User: What surface does this antibody Fv cover on its target, a bacterial DUF6265 family protein?

Target: MQGSWHGEAFGGQIQEVWTPPLGDSMMCAFKLVVNNKVQFYELCQIREENGTLVLRLKHFNGDLKSWETKDETVDFPLVKLEENKVYFDGFTIEKAADDKLNMYVVISEAGKKEEMTFNYTRTID

Starting design: VH: QITLKESGPTLVKPTQTLTLTCTVSGFPVILFSIHWIRQPPGKALEWLGVIWVLGSTDYNAAFMSRLTITKDNSKNQVVLTMNNMDPVDTATYYCARKNMRRRGFAYWGQGTLVTVSS VL: DIQMTQSPSSLSASVGDRVTITCKASQDVDYKFAWYQQKPGKAPKLLIYDATNLQTGVPDRFSGSGYGTDFTFTISSLQPEDIATYFCQQMYTVPVTFGQGTKLEIK

The predicted pose of the binder on its target:
Amino acid sequence: MQGSWHGEAFGGQIQEVWTPPLGDSMMCAFKLVVNNKVQFYELCQIREENGTLVLRLKHFNGDLKSWETKDETVDFPLVKLEENKVYFDGFTIEKAADDKLNMYVVISEAGKKEEMTFNYTRTID
Amino acid sequence: QITLKESGPTLVKPTQTLTLTCTVSGFPVILFSIHWIRQPPGKALEWLGVIWVLGSTDYNAAFMSRLTITKDNSKNQVVLTMNNMDPVDTATYYCARKNMRRRGFAYWGQGTLVTVSS
Amino acid sequence: DIQMTQSPSSLSASVGDRVTITCKASQDVDYKFAWYQQKPGKAPKLLIYDATNLQTGVPDRFSGSGYGTDFTFTISSLQPEDIATYFCQQMYTVPVTFGQGTKLEIK
């Protein structure tokens, strides 16, 4: 999933960039733009910890003020690996083709569960 | 800075429909649930309902026949509509948001007092 | 619906006193519970989220404890600015419900 990706979600445009693996980690940057204005950024990592993988992220406003506090992160531990799917707990990544990437994010609140879908196409320079 | 602000009429006659708008700033409304809560003068807070991230709603059963909550993600607004207002519905009306994965409303609007009288 | 019962309904204490307020949920709400302060004419202010965690910017004299059905809110040393009404709240399931409040006054 290394490389640059783009798509549409939430009535806007999304962009995501993944770095190659280095130091038992991959990092990612994400942004959502609606009406030509950045709504938020994410800084993400997939990292090897204690014999397994964890997807970890923080959210930032367009001015880089964070949603999470200094030591707080949002963590998705690995649940299952398949040939073209990685299942984290509440976050699934699917390689649908060499140029197609899908992400599925679950949020739960007060007994309500919602799944958000992000469909990406590889950005070619 | 994260803010929420309720706007709409402050005086409504019995049987009329109340429409209140919650305008938010400092965060995209598309990524958060927005709750409506009211407080009659001198009484406890009453939860009215919520619009979830993907646009579905849940309402307090005591009010659900009269309530509609909608949102406009491009305007960063959430709208409460409450039909058939009665003097007992006189209250301060708030919109509120919680922090992600935390239980508790960290952000409230200042509230708007809505008086229902003839 | 989950009922939230606070005790006491009102409380009078001196500056420097330790103040304790309790809240009981009619059903298990896990840690999905919060405490608020509300001053007259103002919106509620979140003090404690997830039963025990202090909200950013809240003085550390405030604390919360409990899990499941029985929750306790404590002010370790009462200050004059702590005159307010305090509410508990569950967010385990909808409808979200609040306690009736505890009015705190300084002697």
């Amino acid at each position: 999933m290394q490389g640059s990706w783009h798509g549409e979600a939430f009535g806007g445009q999304i962009q995501e960039v993944w770095t190659p693996p280095l130091g038992d980690s991959m990092m990612c940057a994400f942004k959502l733009v609606v009406n030509n204005k950045v709504q938020f950024y994410e800084l993400c990592q997939i990292r090897e910890e204690n014999g397994t993988l964890v997807l970890r992220l923080k959210h930032f406003n367009g001015d880089l003020k964070s949603w999470e506090t200094k030591d707080e992160t949002v963590d998705f531990p690995l649940v299952k690996l398949e040939e073209n799917k990685v299942y984290f707990d509440g976050f699934t990544i699917e390689k649908a083709a060499d140029d197609k990437l899908n992400m599925y994010v679950v949020i739960s609140e007060a007994g309500k569960k919602e799944e958000m879908t992000f469909n990406y196409t590889r950005t070619i320079d | 800075q994260i803010t929420l602000k309720e706007s709409g009429p402050t005086l409504v006659k019995p049987t009329q429909t109340l429409t209140l708008t919650c305008t938010v700033s400092g965060f995209p409304v598309i990524l958060f649930s927005i709750h409506w809560i009211r407080q009659p003068p001198g009484k406890a807070l009453e939860w009215l309902g919520v619009i979830w991230v993907l646009g579905s709603t849940d309402y307090n059963a005591a009010f659900m026949s009269r309530l509609t909550i909608t949102k406009d993600n491009s305007k960063n607004q959430v709208v409460l509509t409450m039909n058939n207002m009665d003097p007992v519905d006189t209250a301060t009306y708030y919109c509120a948001r919680k922090n992600m994965r935390r239980r508790g409303f960290a952000y409230w609007g200042q509230g708007t007092l809505v008086t229902v009288s003839s | 619906d989950i009922q939230m019962t606070q005790s006491p309904s009102s409380l009078s204490a001196s500056v420097g006193d330790r103040v304790t307020i309790t809240c009981k949920a009619s059903q298990d709400v896990d840690y999905k519970f919060a405490w608020y302060q509300q001053k007259p004419g103002k919106a509620p202010k979140l003090l404690i989220y997830d039963a025990t965690n202090l909200q950013t910017g809240v003085p550390d004299r405030f604390s919360g404890s409990g899990y499941g059905t029985d929750f306790t809110f404590t002010i370790s040393s009462l200050q004059p600015e702590d005159i307010a009404t305090y509410f508990c709240q569950q967010m385990y399931t909808v409808p979200v419900t609040f306690g009736q409040g505890t009015k705190l006054e300084i002697k």

Reply: It covers strands and adjoining loops that mix aromatic, aliphatic and charged side chains. All structures and outcomes here are computed, not measured, with each effect judged from a predicted interface. Numbering runs sequentially along each chain rather than following an antibody scheme; binder residues are marked VH or VL.

User: True or false: VH p.Lys98Arg is predicted to outperform the starting design.

Reply: False, they roughly tie. In CDR-H3, either side chain forms a salt bridge with target Glu109. Arginine adds a hydrogen bond to the target Ser108 backbone without evident benefit, so lysine stays.

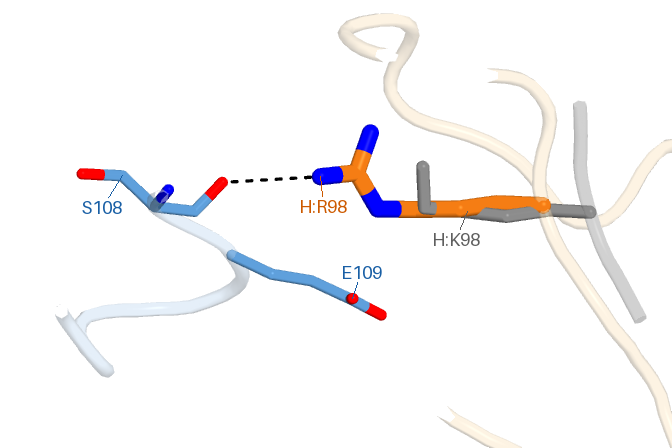
VH p.Lys98Arg, with the old side chain gray, the new one orange, and target Ser108 and Glu109 blue. Only one of the repeated predictions is pictured each time, with dashes for its possible hydrogen bonds; a bond that most other predictions lack is treated as absent in the text.

User: Does VH p.Leu54Phe raise, lower or preserve predicted binding?

Reply: It lowers it sharply. This CDR-H2 leucine rests against target Glu114 and Met116, and its backbone hydrogen-bonds to that glutamate. The variant cannot be placed reliably, leaving the cause uncertain.

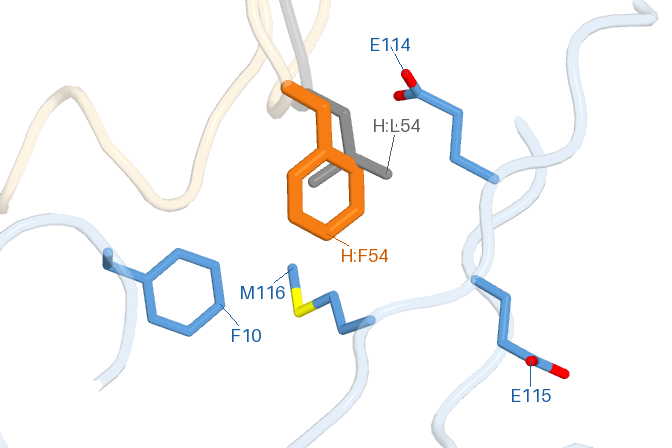
VH p.Leu54Phe with target Phe10, Glu114, Glu115 and Met116.

User: Should VL p.Val94Leu count as a predicted gain of binding?

Reply: No, it is a large loss. This CDR-L3 valine only grazes target Ala110, and leucine yields no dependable structure, so contacts do not explain the drop.

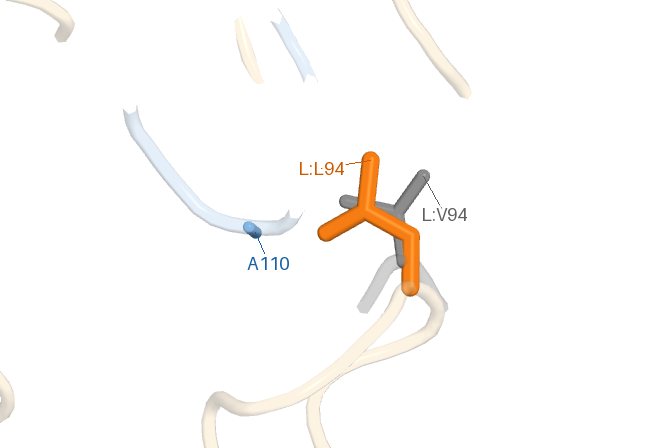
VL p.Val94Leu with target Ala110.

User: True or false: VH p.Leu54Tyr should beat the working design in modelled binding.

Reply: False, it falls far behind. A large, hydroxyl-bearing ring replaces the leucine lying against target Glu114 and Met116. It may fit poorly, though its placement is uncertain.

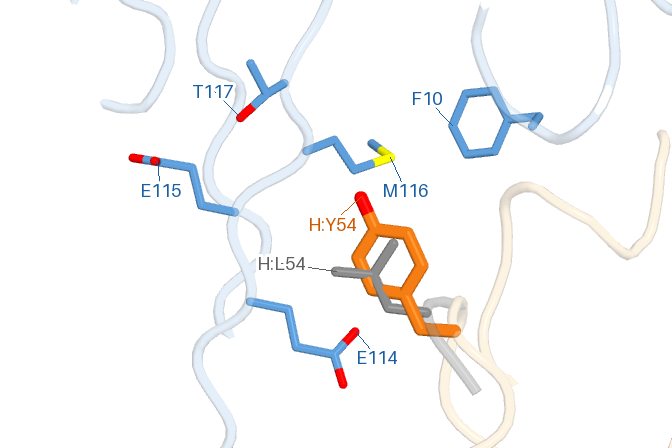
VH p.Leu54Tyr with target Phe10 and Glu114 through Thr117.

User: What about VH p.Leu54Asn: is predicted binding raised, lowered or preserved?

Reply: Lowered. Asparagine is near leucine's size but polar, so it may sacrifice nonpolar contact with target Met116. No trustworthy pose confirms this.

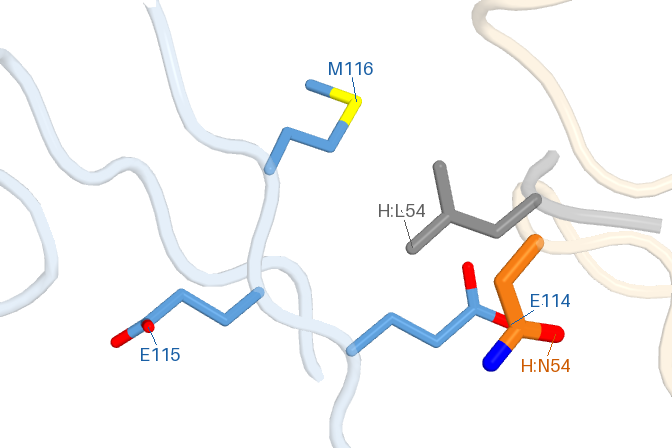
VH p.Leu54Asn with target Glu114, Glu115 and Met116.

User: Is VH p.Trp52Asn expected to gain binding?

Reply: No, it loses heavily. The CDR-H2 tryptophan lies against target Glu109 and Lys112. The variant's arrangement is unresolved, but a small amide probably cannot replace that broad ring.

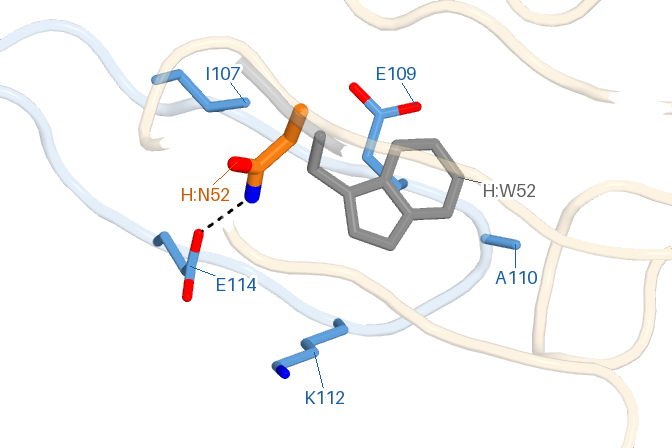
VH p.Trp52Asn with target Ile107, Glu109, Lys112 and Glu114.

User: True or false: VH p.Arg101Lys is predicted to outperform the working design.

Reply: True, and it is carried forward. In CDR-H3, arginine touches target Phe76. Lysine keeps that contact, adds target Val74 and hydrogen-bonds to the target Asp89 backbone, suggesting its slimmer charged tip fits better. Elsewhere, VH Pro28, Leu31 and Trp52 gain contacts with target Phe40, Met116 and Glu114, respectively.

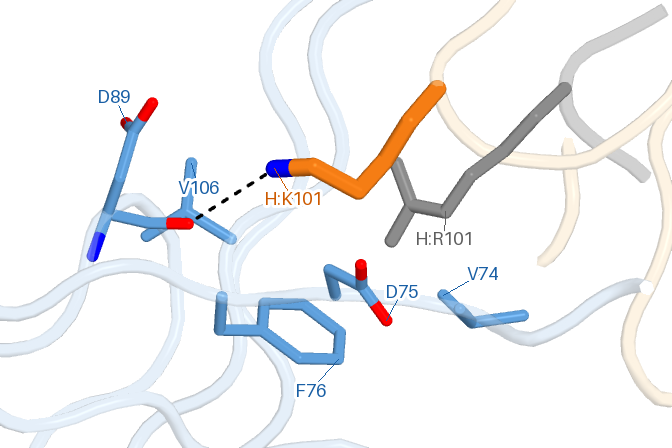
VH p.Arg101Lys with target Val74, Asp75, Phe76 and Asp89.

User: On this background, does VH p.Leu54Phe raise, lower or preserve computed binding?

Reply: It lowers it greatly. The ring retains leucine's contacts with target Glu114 and adds target Phe10, Glu115 and Met116, but VH Pro28 and Leu31 lose their new contacts. Its bulk may disturb the surrounding fit.

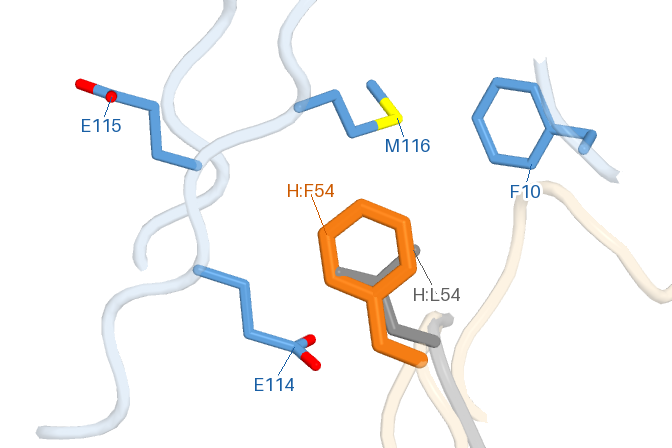
VH p.Leu54Phe with target Phe10, Glu114, Glu115 and Met116.

User: Should VH p.Val53Ile with VH p.Leu54Phe be considered a gain-of-binding variant?

Reply: No, predicted binding falls. Like valine, isoleucine touches target Ile107 and bonds through its backbone to target Glu114. The ring again spreads onto target Phe10 and Met116, while VH Met100 leaves target Val74. Neither change is isolated here, although the ring alone also does poorly.

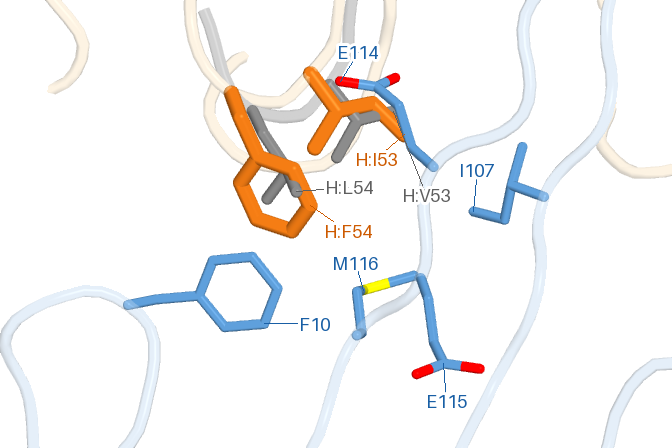
VH p.Val53Ile and p.Leu54Phe with target Phe10, Ile107, Glu114 and Met116.

User: True or false: VL p.Val94Phe would surpass the working design in predicted binding.

Reply: False, it underperforms. In the working design, valine shares a backbone hydrogen bond with target Ala110. Phenylalanine instead presses against target Glu109, Ala110 and Lys112, and VH Ser56 loses its hydrogen bond to that lysine. The extra packing may not repay the lost bonds.

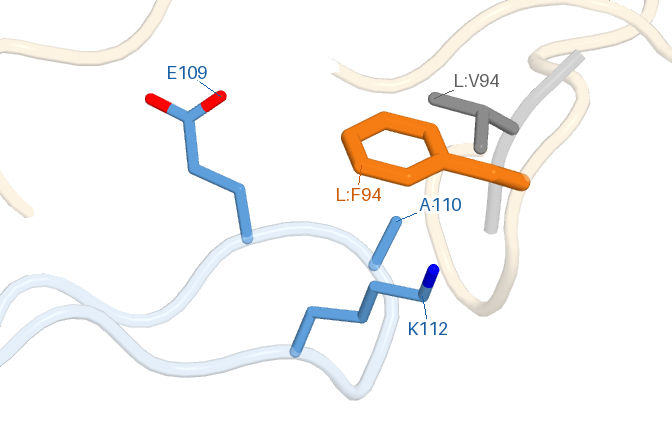
VL p.Val94Phe with target Glu109, Ala110 and Lys112.

User: Indicate whether VH p.Ile30Leu raises, lowers or preserves modelled binding.

Reply: It raises it and joins the working design. This CDR-H1 isoleucine touches target Phe10; leucine also reaches target Leu32 and Gln39. Branching farther from the backbone seems to suit this largely nonpolar patch. VH Lys101 also gains a hydrogen bond to the target Asp75 backbone.

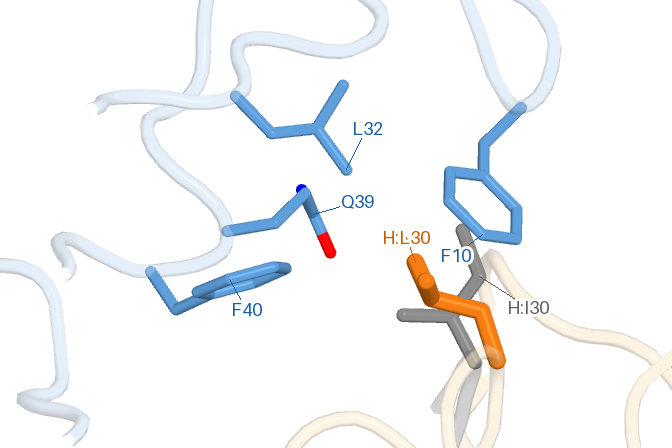
VH p.Ile30Leu with target Phe10, Leu32, Gln39 and Phe40.

User: Does VH p.Gly26Ser qualify as a predicted gain of binding?

Reply: No, it is about neutral, so glycine stays. Either CDR-H1 residue hydrogen-bonds to target Asn61 through its backbone, which requires no side chain.

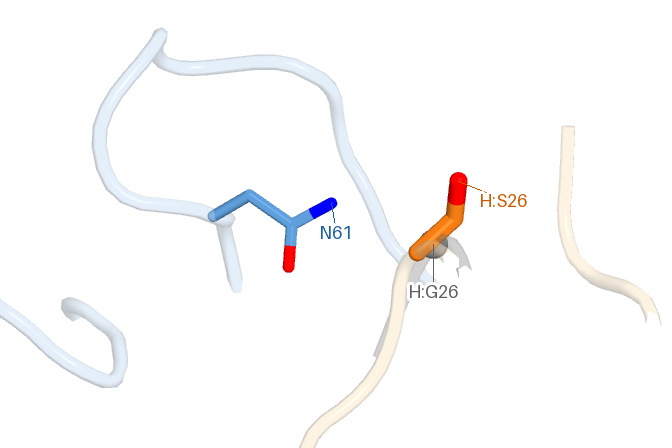
VH p.Gly26Ser with target Asn61.

User: True or false: VH p.Leu54His with VL p.Met91Leu is expected to bind better than the working design.

Reply: False, it does worse. Histidine keeps the contacts with target Glu114 and bonds to the target Glu115 backbone. In CDR-L3, leucine settles against target Ala110, which methionine only brushes. However, VH Lys98 loses its salt bridge to target Glu109, and VH Val53 leaves target Ile107. Those losses may matter, but neither change can be blamed alone.

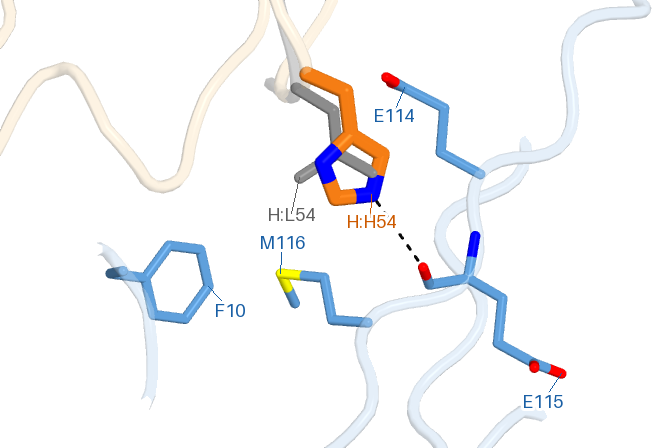
VH p.Leu54His with target Phe10, Glu114, Glu115 and Met116.

User: Do VH p.Pro28Ala and VL p.Thr93Val together raise, lower or preserve predicted binding?

Reply: They raise it, and both are kept. In CDR-H1, alanine touches target Trp67 as proline does. In CDR-L3, valine skims target Ala110 and Gly111 as threonine does. The contacts explain neither the gain nor which change supplies it.

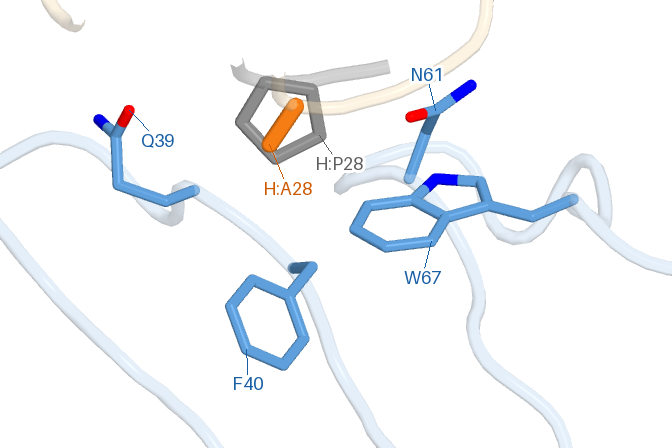
VH p.Pro28Ala with target Gln39, Phe40, Asn61 and Trp67.

User: Should VH p.Leu54Phe now be considered a gain-of-binding variant?

Reply: No, predicted binding again drops steeply. Leucine sits against target Glu114, whereas phenylalanine gives no reliable arrangement to interpret.

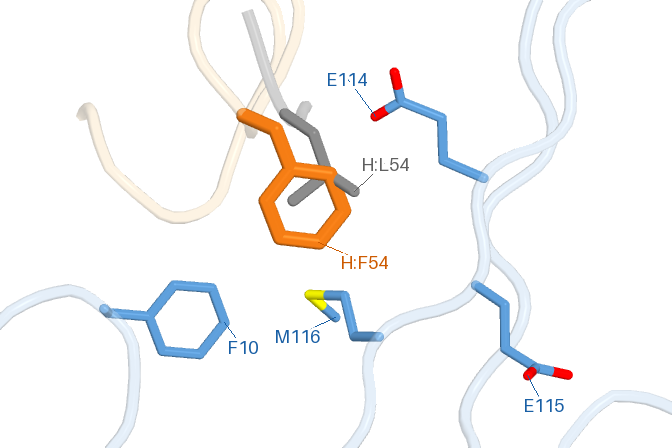
VH p.Leu54Phe with target Phe10, Glu114, Glu115 and Met116.

User: True or false: VH p.Gly26Ser with VH p.Phe27Leu would beat the working design in computed binding.

Reply: False, it is far worse. Serine lacks glycine's backbone bond to target Asn61, and leucine meets target Val34 and Gln39 instead of phenylalanine's partner, target Trp67. VH Ile2 also leaves that tryptophan, and VH Leu30 leaves target Phe10 and Leu32. Serine alone is neutral on an earlier background, so losing the ring is the likelier cause, though that change is never tested alone.

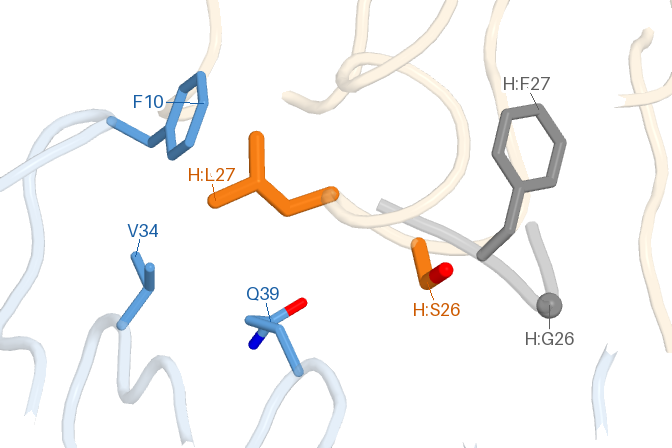
VH p.Gly26Ser and p.Phe27Leu, with the old binder overlaid on the new pose, beside target Phe10, Val34 and Gln39.

User: Which design is best overall?

Reply: The one combining VH p.Pro28Ala, p.Ile30Leu and p.Arg101Lys with VL p.Thr93Val. It is predicted to bind far better than the start, and its interface is modelled with confidence.

Final design: VH: QITLKESGPTLVKPTQTLTLTCTVSGFAVLLFSIHWIRQPPGKALEWLGVIWVLGSTDYNAAFMSRLTITKDNSKNQVVLTMNNMDPVDTATYYCARKNMKRRGFAYWGQGTLVTVSS VL: DIQMTQSPSSLSASVGDRVTITCKASQDVDYKFAWYQQKPGKAPKLLIYDATNLQTGVPDRFSGSGYGTDFTFTISSLQPEDIATYFCQQMYVVPVTFGQGTKLEIK

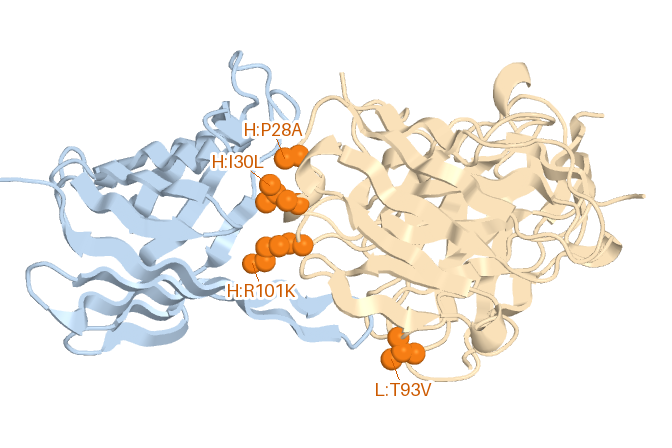
The whole final complex, with the target pale blue, the binder pale orange and side chains differing from the start as orange spheres.

User: What does this target want from a binder?

Reply: The predictions favor a nonpolar CDR-H1: VH Leu30 and Leu31 against the patch around target Phe10, and aromatic VH Phe27 and Phe32 against target Trp67. In CDR-H3, they prefer lysine to arginine at VH position 101, beside target Val74 and Phe76.

Target Glu109 takes a positive partner at VH position 98, hydrogen bonds from VH Ser33 and His35, and the broad ring of VH Trp52. Backbone bonds link VH Val53 and Leu54 to target Glu114, and VL Val94 to target Ala110.

The predictions argue against aromatic or polar replacements for VH Leu54, larger side chains at VL position 94, and removing the ring of VH Trp52 or, less certainly, VH Phe27. They favor modest changes that preserve this network over added bulk that merely touches more of the target.